# Engineering an antibody Fv against inositol-phosphate phosphatase

The target was an inositol-phosphate phosphatase from Pentapetalae: MHLFTGVHGKGAFLNGKPIKVSSQSELVKSLLATEVGTKRDKSTVDATTNRINSLLFKVRSLRMTGSCALNLCGIACGRIDLFYLTGYGGPWDVAGGAVIVKEARGIIYDPSGKDFDITSQRVAASNPLLKEAFVEVLQQSE

The starting Fv, numbered sequentially along each chain, was: VH: EVKLLESGPGLVQPSQTLSLTCTVSGFSLTKYTISWVRQPPGKGLEWIAAIWPDGDKEYNSALKSRLSINRDTSKSQVFLKMNSLQTEDTAIYFCTRSKENDGFMYWGPGTMVTVSS VL: DIQMTQSPPSLSASLGDKVTITCQASQDVFLNLAWYQQKPGKAPRQLIRYARLRSLGTPSRFSGSGSGRDFSFSISNVASEDIASYYCLQTDSLSTFGAGTKLEIK

A model of the two together, with the target as the first chain:
């Protein structure tokens, strides 16, 4: 059982051991997690496919596993380097993971690079070194 | 354009309370952290207080008992008070802006405070 | 509170030299370390953020490295405009400046 915890100012932990995000600085060496969702209208599939195509040329590998919460925890423990998602259900899907990422010294933001808005159903996460490059690729693929 | 400007009394006497104002423009105080940093003449930089976008406050541990930071977001102003001034509080006082852990990217020009009888 | 030990306290260099300044944190601050240049009578200017990222307008001859507790800042090809004091800053828990390094040109 993996228990991820984070308390403001106290750090992030996995089964009581301190964790932190990765120090990866290069997109081409980065592990990316995301989801494709279940919506299958043409515009959604086209957007998802275009985004995945762009990312495959820019990152080391792409994983489509787990929930939003589990992927945010993967960021926080350094198992993955990049995460983004559009279309999560509501604030409950991201709230705990966002705290854990921040306590693990990671950052949470909108895929456009703007401030994270928990109500927007849009989230991205990484270490601070990767943000600018990741946002650039995400903006180009939209 | 991001701007920060400190204002204060210049000369104050020991035991009095220092009141400093940082007036900002070009951004909202609800989006960025404002810190106060001081520098005694000929010496290094010392962070003294911060106020976060959500209004949370932090203070240098050695000075905490004498410090109060507040803001008026509608006037784009941040206020620093320091009680029980001593001559070693003589310094240039800067306000600076940051976001998360980006560090202090924007600075005011500083205001000199001399604590002398 | 986190202590920052900055070395050396002063440096004297010739034009074109490479110089290196170090900061050591008393505990792990991850990448939450920045470097500042301050010329006499002026506010500090941020050169490096997140230990390694050059801030906007920072010339490429300035670089930073490290993570955790040990950090380095280098100026390659030192120029006369680099005469200044240099400070590290950790922002991981509260904020703490190093004591500073004064750079002079021979």
């Amino acid at each position: 059982m993996h228990l991820f915890t984070g308390v403001h100012g106290k750090g992030a932990f996995l089964n009581g051991k301190p964790i932190k995000v990765s120090s990866q600085s290069e997109l081409v060496k980065s592990l990316l997690a995301t989801e494709v969702g279940t919506k299958r209208d043409k515009s959604t599939v086209d957007a998802t496919t275009n985004r995945i195509n762009s990312l495959l040329f820019k990152v080391r590998s792409l994983r489509m596993t787990g929930s939003c919460a589990l992927n945010l925890c993967g960021i926080a423990c350094g198992r993955i380097d990049l995460f983004y998602l559009t279309g999560y259900g509501g604030p409950w899907d991201v709230a705990g993971g966002a705290v854990i990422v921040k306590e693990a010294r990671g950052i949470i933001y909108d895929p456009s690079g703007k401030d994270f808005d928990i109500t927007s159903q849009r989230v991205a996460a990484s270490n601070p070194l990767l943000k600018e490059a990741f946002v650039e690729v995400l903006q180009q693929s939209e | 354009e991001v701007k920060l400007l400190e204002s204060g009394p210049g000369l104050v006497q020991p035991s009095q309370t220092l009141s400093l104002t940082c007036t900002v423009s070009g951004f909202s105080l609800t989006k960025y952290t404002i810190s106060w940093v001081r520098q005694p003449p000929g010496k290094g930089l010392e962070w003294i207080a911060a106020i976060w976008p959500d209004g949370d406050k932090e203070y240098n541990s050695a000075l905490k008992s004498r410090l109060s930071i507040n803001r008026d977001t509608s006037k784009s102003q941040v206020f620093l008070k320091m009680n029980s001034l001593q001559t070693e509080d003589t310094a240039i006082y800067f306000c600076t802006r940051s976001k998360e852990n980006d560090g202090f990217m924007y600075w005011g020009p500083g205001t000199m405070v001399t604590v002398s009888s | 509170d986190i202590q920052m030990t900055q070395s050396p306290p002063s440096l004297s260099a010739s034009l074109g030299d490479k110089v290196t300044i170090t900061c050591q944190a008393s505990q792990d601050v991850f990448l939450n370390l920045a470097w500042y240049q301050q010329k006499p009578g002026k506010a500090p200017r941020q050169l490096i953020r997140y230990a390694r990222l050059r801030s906007l307008g920072t010339p490429s001859r300035f670089s930073g490295s490290g993570s955790g507790r040990d950090f380095s800042f280098s100026i390659s090809n030192v120029a006369s405009e680099d005469i200044a004091s240099y400070y590290c800053l950790q922002t991981d828990s509260l904020s703490t400046f190093g004591a500073g390094t004064k750079l002079e040109i021979k």

All structures and changes in binding were predicted by computation, and none was confirmed by measurement.

## Charged contacts of VH and VL

Round 1 swapped VH Tyr32, which had no stable target contact, to Arg. On this prediction, the swap would make binding much stronger, and the variant became the parent sequence for further swaps. Arg32 formed a salt bridge with target Asp115, probably because its long, positive side chain could reach and complement the carboxylate.

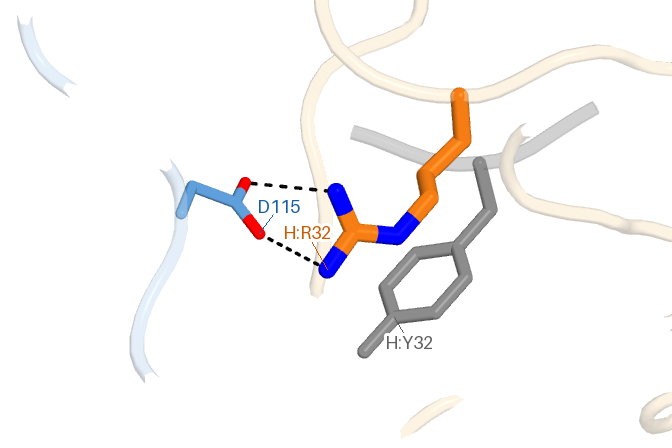
VH Tyr32 to Arg beside target Asp115, with the old side chain gray, the new one orange and the target blue. Dashes in these pictures mark polar contacts in a single prediction; the description keeps to bonds found in a majority of the models.

Round 2 changed VL Asp28 to Gln, Tyr50 to Ile and Asp92 to Asn. The aspartates had formed salt bridges with target Lys20 and Arg105, respectively, and Tyr50 had rested on target Pro128. Predicted affinity declined sharply, and the parent sequence stayed. The variant could not be placed reliably on the target, so lost charge pairing was only a possible cause.

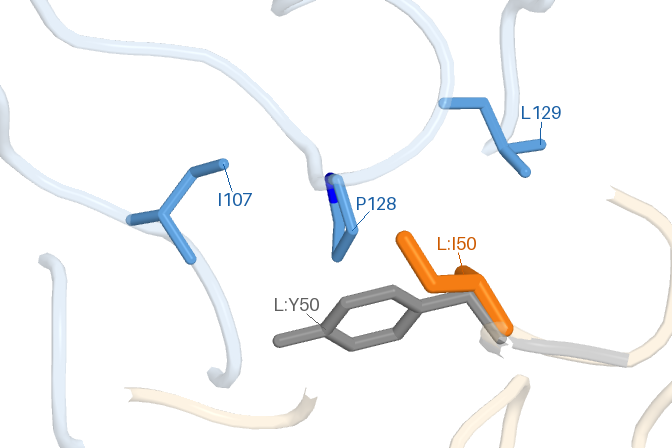
VL Tyr50 to Ile, overlaid on the earlier pose, near target Ile107, Pro128 and Leu129.

Round 3 combined VH Asp56 to Thr with VL Leu33 to Val. Asp56 had hydrogen-bonded to target His8, while Leu33 had no consistent contact. The calculation suggested better binding, and both swaps were kept. Thr56 only grazed His8 and Val33 gained no partner, so the contacts did not explain the improvement.

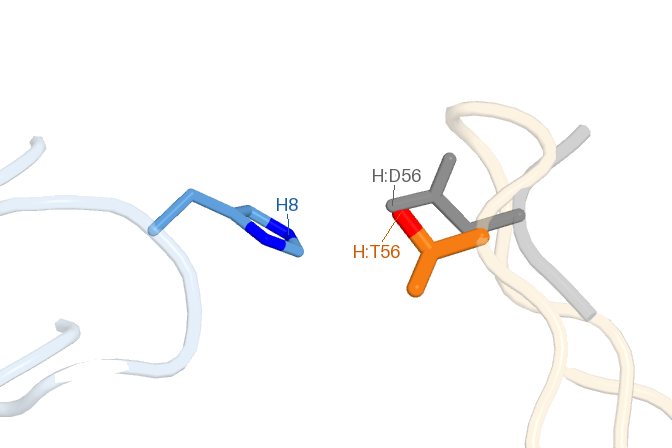
VH Asp56 to Thr beside target His8.

Round 4 swapped VH Arg32, the salt-bridge partner of target Asp115, to Ile. The variant was predicted to be far less able to bind and was dropped. Short and uncharged, Ile32 made no lasting contact, which supported the value of the ion pair.

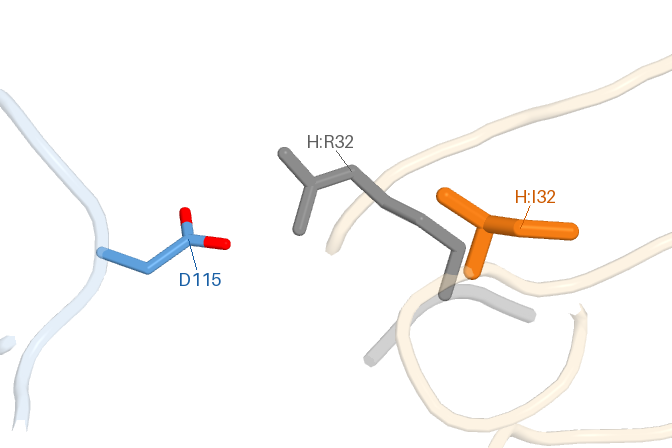
VH Arg32 to Ile beside target Asp115.

## Loops facing target Ile107 and Leu129

Round 5 changed VH Trp52, which had no stable contact, to Asp, and VH Glu100, which lay against target Ile107, to Asp. The variant behaved in the model as an improved binder and became the parent sequence. Asp52 found no steady partner, Asp100 stayed on Ile107, and VH Lys99 lost its salt bridge to target Asp115. These contacts left the gain unexplained.

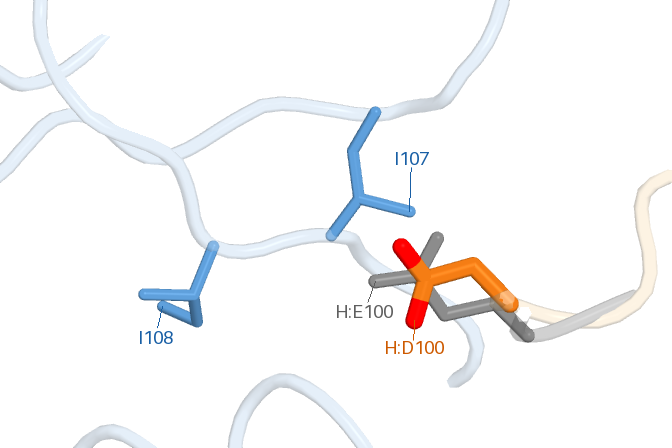
VH Glu100 to Asp beside target Ile107 and Ile108.

Round 6 swapped VL Phe30 to Met, Leu31 to Met and Leu53 to Asn. Phe30 had covered target Lys20, Val21 and Arg105, and both leucines had touched target Leu129. The target was expected to find this variant a much looser partner, and it was discarded. Met30 lost Val21, Met31 kept Leu129, and Asn53 only brushed target Pro128 and Leu129. Poorer nonpolar packing probably outweighed a new backbone hydrogen bond between VL Asp92 and target Arg105.

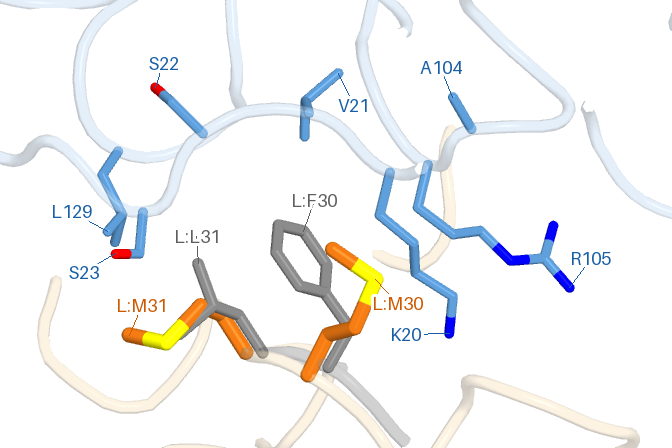
VL Phe30 to Met and Leu31 to Met near target Lys20, Val21, Arg105 and Leu129.

Round 7 paired VH Lys99 to Asn with VL Arg52 to Tyr. Lys99 had grazed target Asp115, and Arg52 had leaned on target Leu129. On this prediction, the pair would make binding much weaker, so the parent sequence stood. No trustworthy pose emerged to show why.

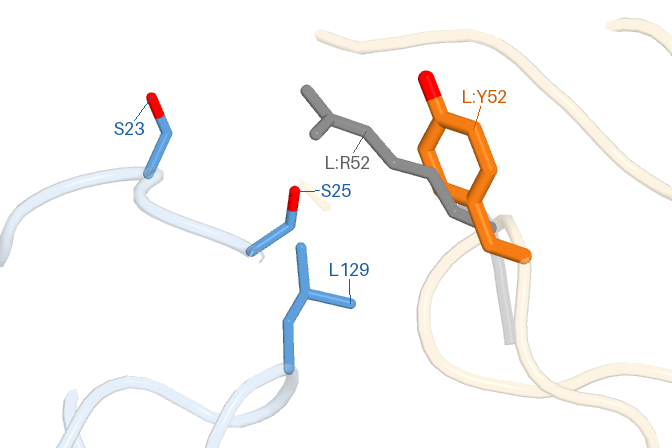
VL Arg52 to Tyr near target Ser23, Ser25 and Leu129.

Round 8 changed VH Arg32 to His, VH Asp54 to Tyr and VL Phe30 to Thr. On the target, Arg32 had paired with Asp115, Asp54 had brushed His8, and Phe30 had covered Lys20, Val21 and Arg105. Computed affinity declined, and the swaps were dropped. His32 lost the salt bridge, Thr30 kept only Lys20, and VL Asp28 lost its bridge to that lysine. These losses apparently outweighed a restored VH Lys99 bridge to Asp115 and new His8 contacts: packing by Tyr54 and hydrogen bonds from VH Asp52 and Thr56.

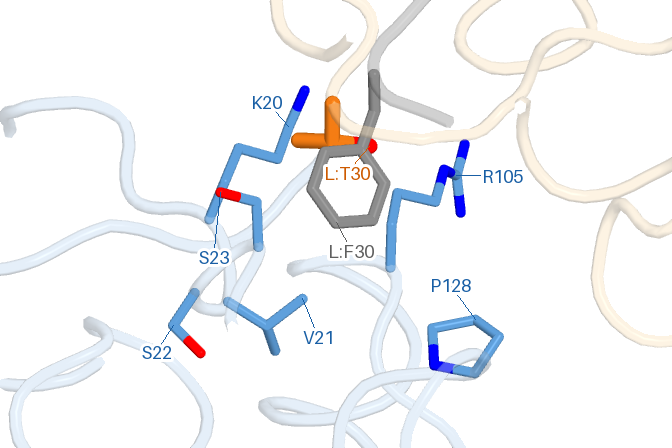
VL Phe30 to Thr near target Lys20, Val21 and Arg105.

Round 9 swapped VL Leu53, which sat against target Leu129, to Ala. The calculation suggested essentially unchanged binding, and the parent sequence kept Leu. Ala53 scarcely reached Leu129, implying that this contact contributed little.

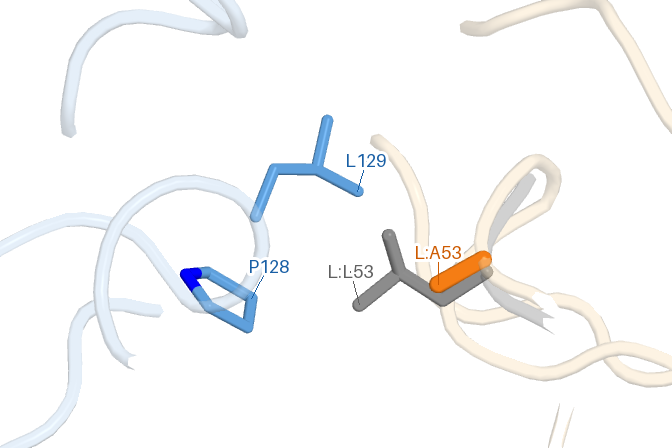
VL Leu53 to Ala beside target Pro128 and Leu129.

## CDR-H2 and CDR-L1

Round 10 changed VH Asp54 to Val, VL Leu31 to Phe and VL Asn32 to Leu. Asp54 and Asn32 had only skimmed target His8 and Arg105, respectively, while Leu31 had touched target Leu129. The variant was predicted to be better able to bind and became the parent sequence.

Val54 now packed against His8, Leu32 against Arg105, and Phe31 across target Ser23, Pro128 and Leu129. VH Asp52 and Thr56 gained hydrogen bonds to His8, as did VL Arg52 to target Ser25, although VL Asp28 lost its bridge to target Lys20. Broader packing probably helped, but no single swap could be credited.

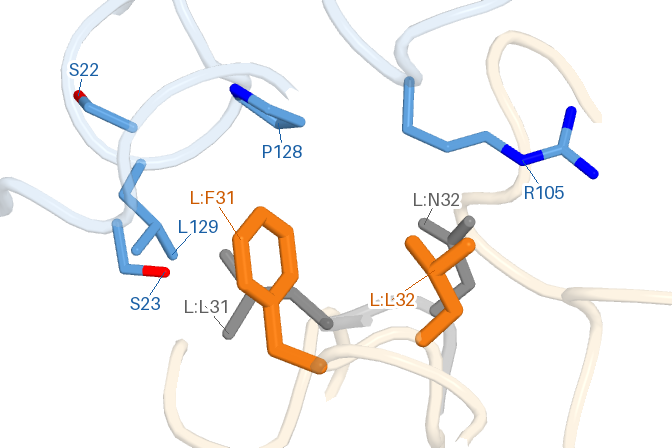
VL Leu31 to Phe and Asn32 to Leu near target Ser23, Arg105, Pro128 and Leu129.

Round 11 swapped VH Val54, which touched target His8, to Gln, and VL Phe31, which spanned target Ser23, Pro128 and Leu129, to Tyr. The modelled variant behaved much like the parent sequence, which was retained. Gln54 kept the His8 packing and added a hydrogen bond, while Tyr31 lost only Ser23. The effects may have been small or may have cancelled.

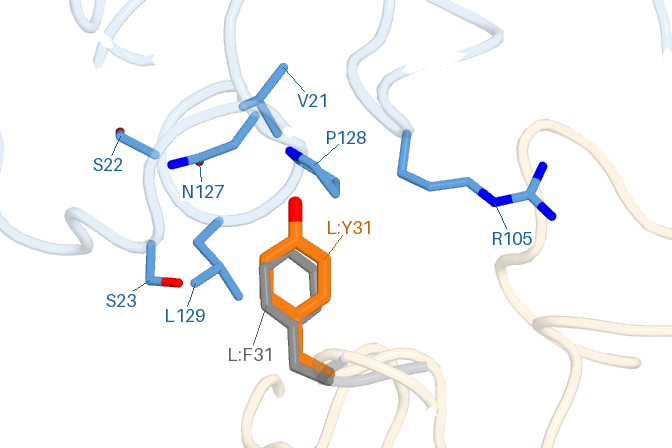
VL Phe31 to Tyr near target Ser23, Pro128 and Leu129.

## CDR-H1, CDR-L2 and accompanying loops

Round 12 changed VH Arg32 to Tyr, VL Tyr50 to Phe and VL Leu53 to Asn. The old residues had engaged target Asp115, Pro128 and Leu129, respectively. The target was expected to find this variant a far looser partner, and it was set aside. Tyr32 and Asn53 made only glancing contacts, while Phe50 touched both Pro128 and Leu129. Losing the Arg32 ion pair probably contributed, despite new salt bridges from VH Lys99 to Asp115 and from VL Asp92 to target Lys20.

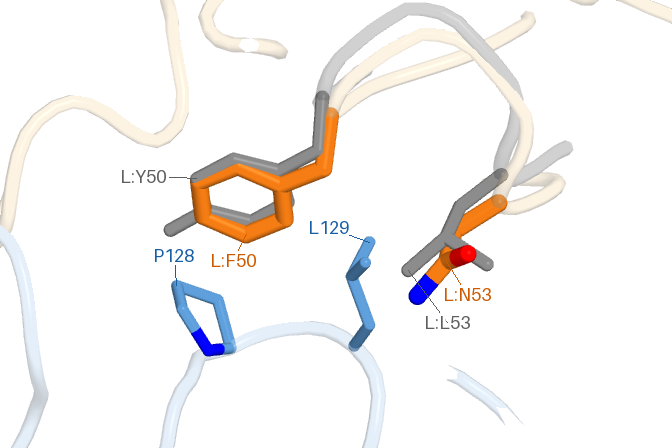
VL Tyr50 to Phe and Leu53 to Asn beside target Pro128 and Leu129.

Round 13 swapped VH Arg32, paired with target Asp115, to Tyr, and VH Asp100, resting on target Ile107, to Glu. On this prediction, binding would be weaker, and neither swap was kept. Glu100 still met Ile107, but Tyr32 had no stable contact. VH Lys99 again bridged to Asp115, apparently an incomplete substitute for the arginine.

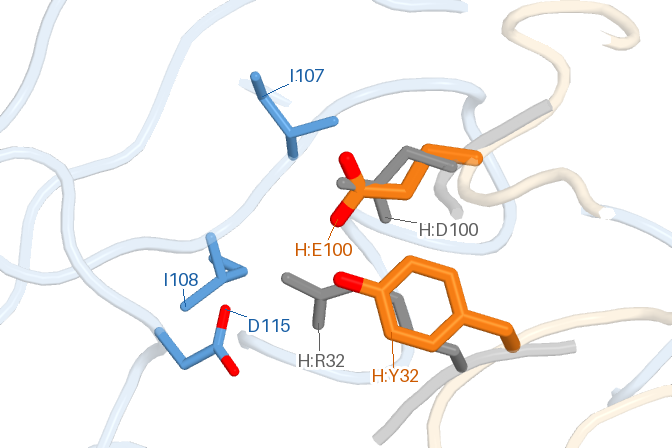
VH Asp100 to Glu and Arg32 to Tyr near target Ile107, Ile108 and Asp115.

Round 14 changed only VL Tyr50, which lay on target Pro128, to Ile. Predicted affinity fell steeply, so Tyr stayed. Ile50 touched both Pro128 and target Leu129, so a simple loss of contact was not the explanation. Aromatic rings stack favorably on proline, an interaction that a branched aliphatic side chain may have failed to replace.

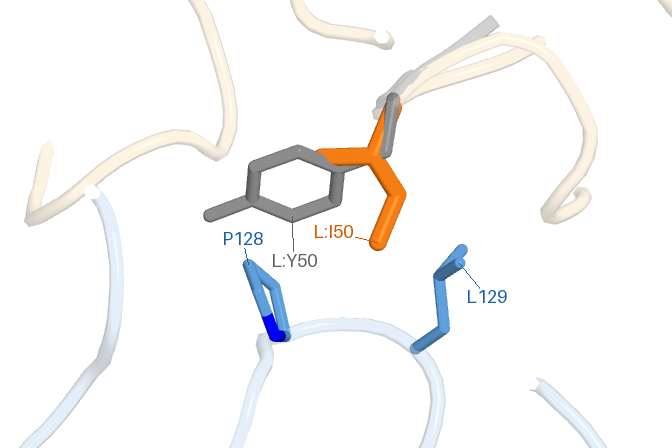
VL Tyr50 to Ile beside target Pro128 and Leu129.

## Around target Arg105 and His8

Round 15 swapped VL Leu32 to Phe and VL Arg52 to Leu. Leu32 had lain against target Arg105, and Arg52 had hydrogen-bonded to target Ser25. The calculation suggested poorer binding, and the parent sequence remained. Phe32 still met Arg105, while Leu52 traded the hydrogen bond for packing against target Leu129. Either that trade or the bulkier ring could have been responsible.

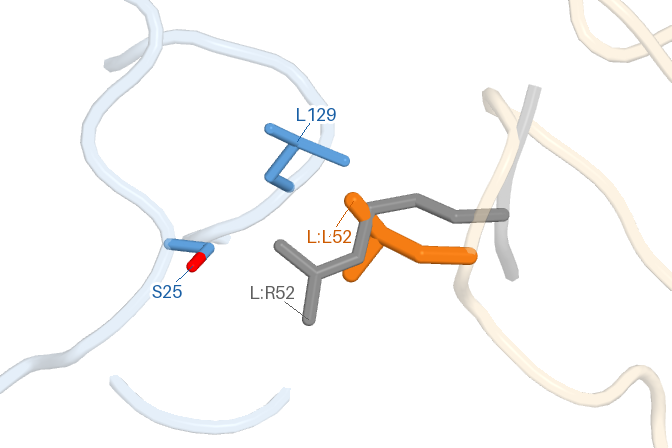
VL Arg52 to Leu beside target Ser25 and Leu129.

Round 16 changed VH Asp52 to Trp, VH Asp100 to Glu and VL Leu32 to Asn. Asp52 had hydrogen-bonded to target His8, while Asp100 and Leu32 had touched target Ile107 and Arg105, respectively. The variant was predicted to be much less able to bind and was dropped. Glu100 kept Ile107, but Trp52 lost His8, Asn32 hardly reached Arg105, and VL Asp92 lost its backbone hydrogen bond to that arginine. Loosening at both sites probably contributed.

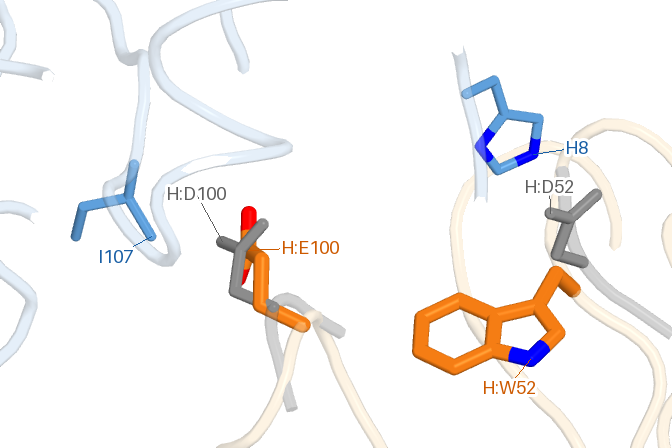
VH Asp100 to Glu and Asp52 to Trp near target His8 and Ile107.

Round 17 swapped VH Val54, which sat against target His8, to Lys. The modelled variant behaved as a roughly equivalent binder, and Val was retained. Lys54 also packed against His8, suggesting that quite different side chains could supply this contact.

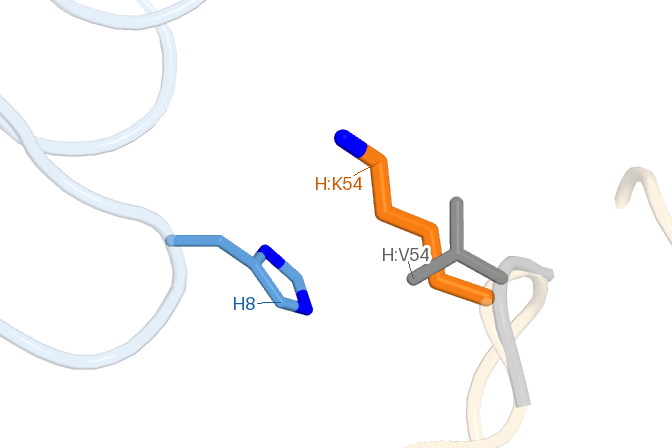
VH Val54 to Lys beside target His8.

## The whole interface

The best design came from round 10 and was predicted to bind far better than the start. It carried VH Arg32, Asp52, Val54, Thr56 and Asp100, with VL Phe31, Leu32 and Val33.

Its sequence was: VH: EVKLLESGPGLVQPSQTLSLTCTVSGFSLTKRTISWVRQPPGKGLEWIAAIDPVGTKEYNSALKSRLSINRDTSKSQVFLKMNSLQTEDTAIYFCTRSKDNDGFMYWGPGTMVTVSS VL: DIQMTQSPPSLSASLGDKVTITCQASQDVFFLVAWYQQKPGKAPRQLIRYARLRSLGTPSRFSGSGSGRDFSFSISNVASEDIASYYCLQTDSLSTFGAGTKLEIK

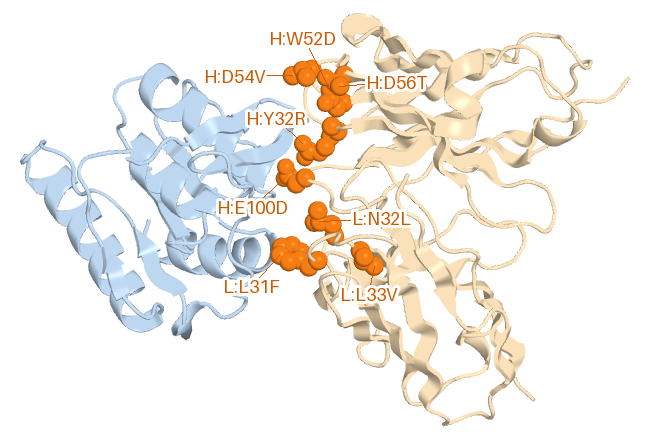
The final complex, with the target pale blue, the binder pale orange and side chains that differ from the start as orange spheres.

The predictions most clearly favored Arg at VH 32, paired with target Asp115, and Tyr at VL 50, against target Pro128. Combined swaps pointed less directly to aromatic rings at VL 30 and 31, covering target Lys20, Val21, Pro128 and Leu129. They also favored Leu at VL 32 and Asp at VL 92 around target Arg105, and Arg at VL 52 to hydrogen-bond with target Ser25. In VH, they leaned toward small polar residues at 52 and 56 beside target His8, and Asp at 100 against target Ile107.

VH 54 tolerated varied chemistry, and VL 53 accepted Ala, although Asn there appeared only in disfavored combinations. The changes to avoid, on these predictions, were removing the positive charge at VH 32, placing Ile at VL 50 and, less certainly, giving up the ring at VL 30.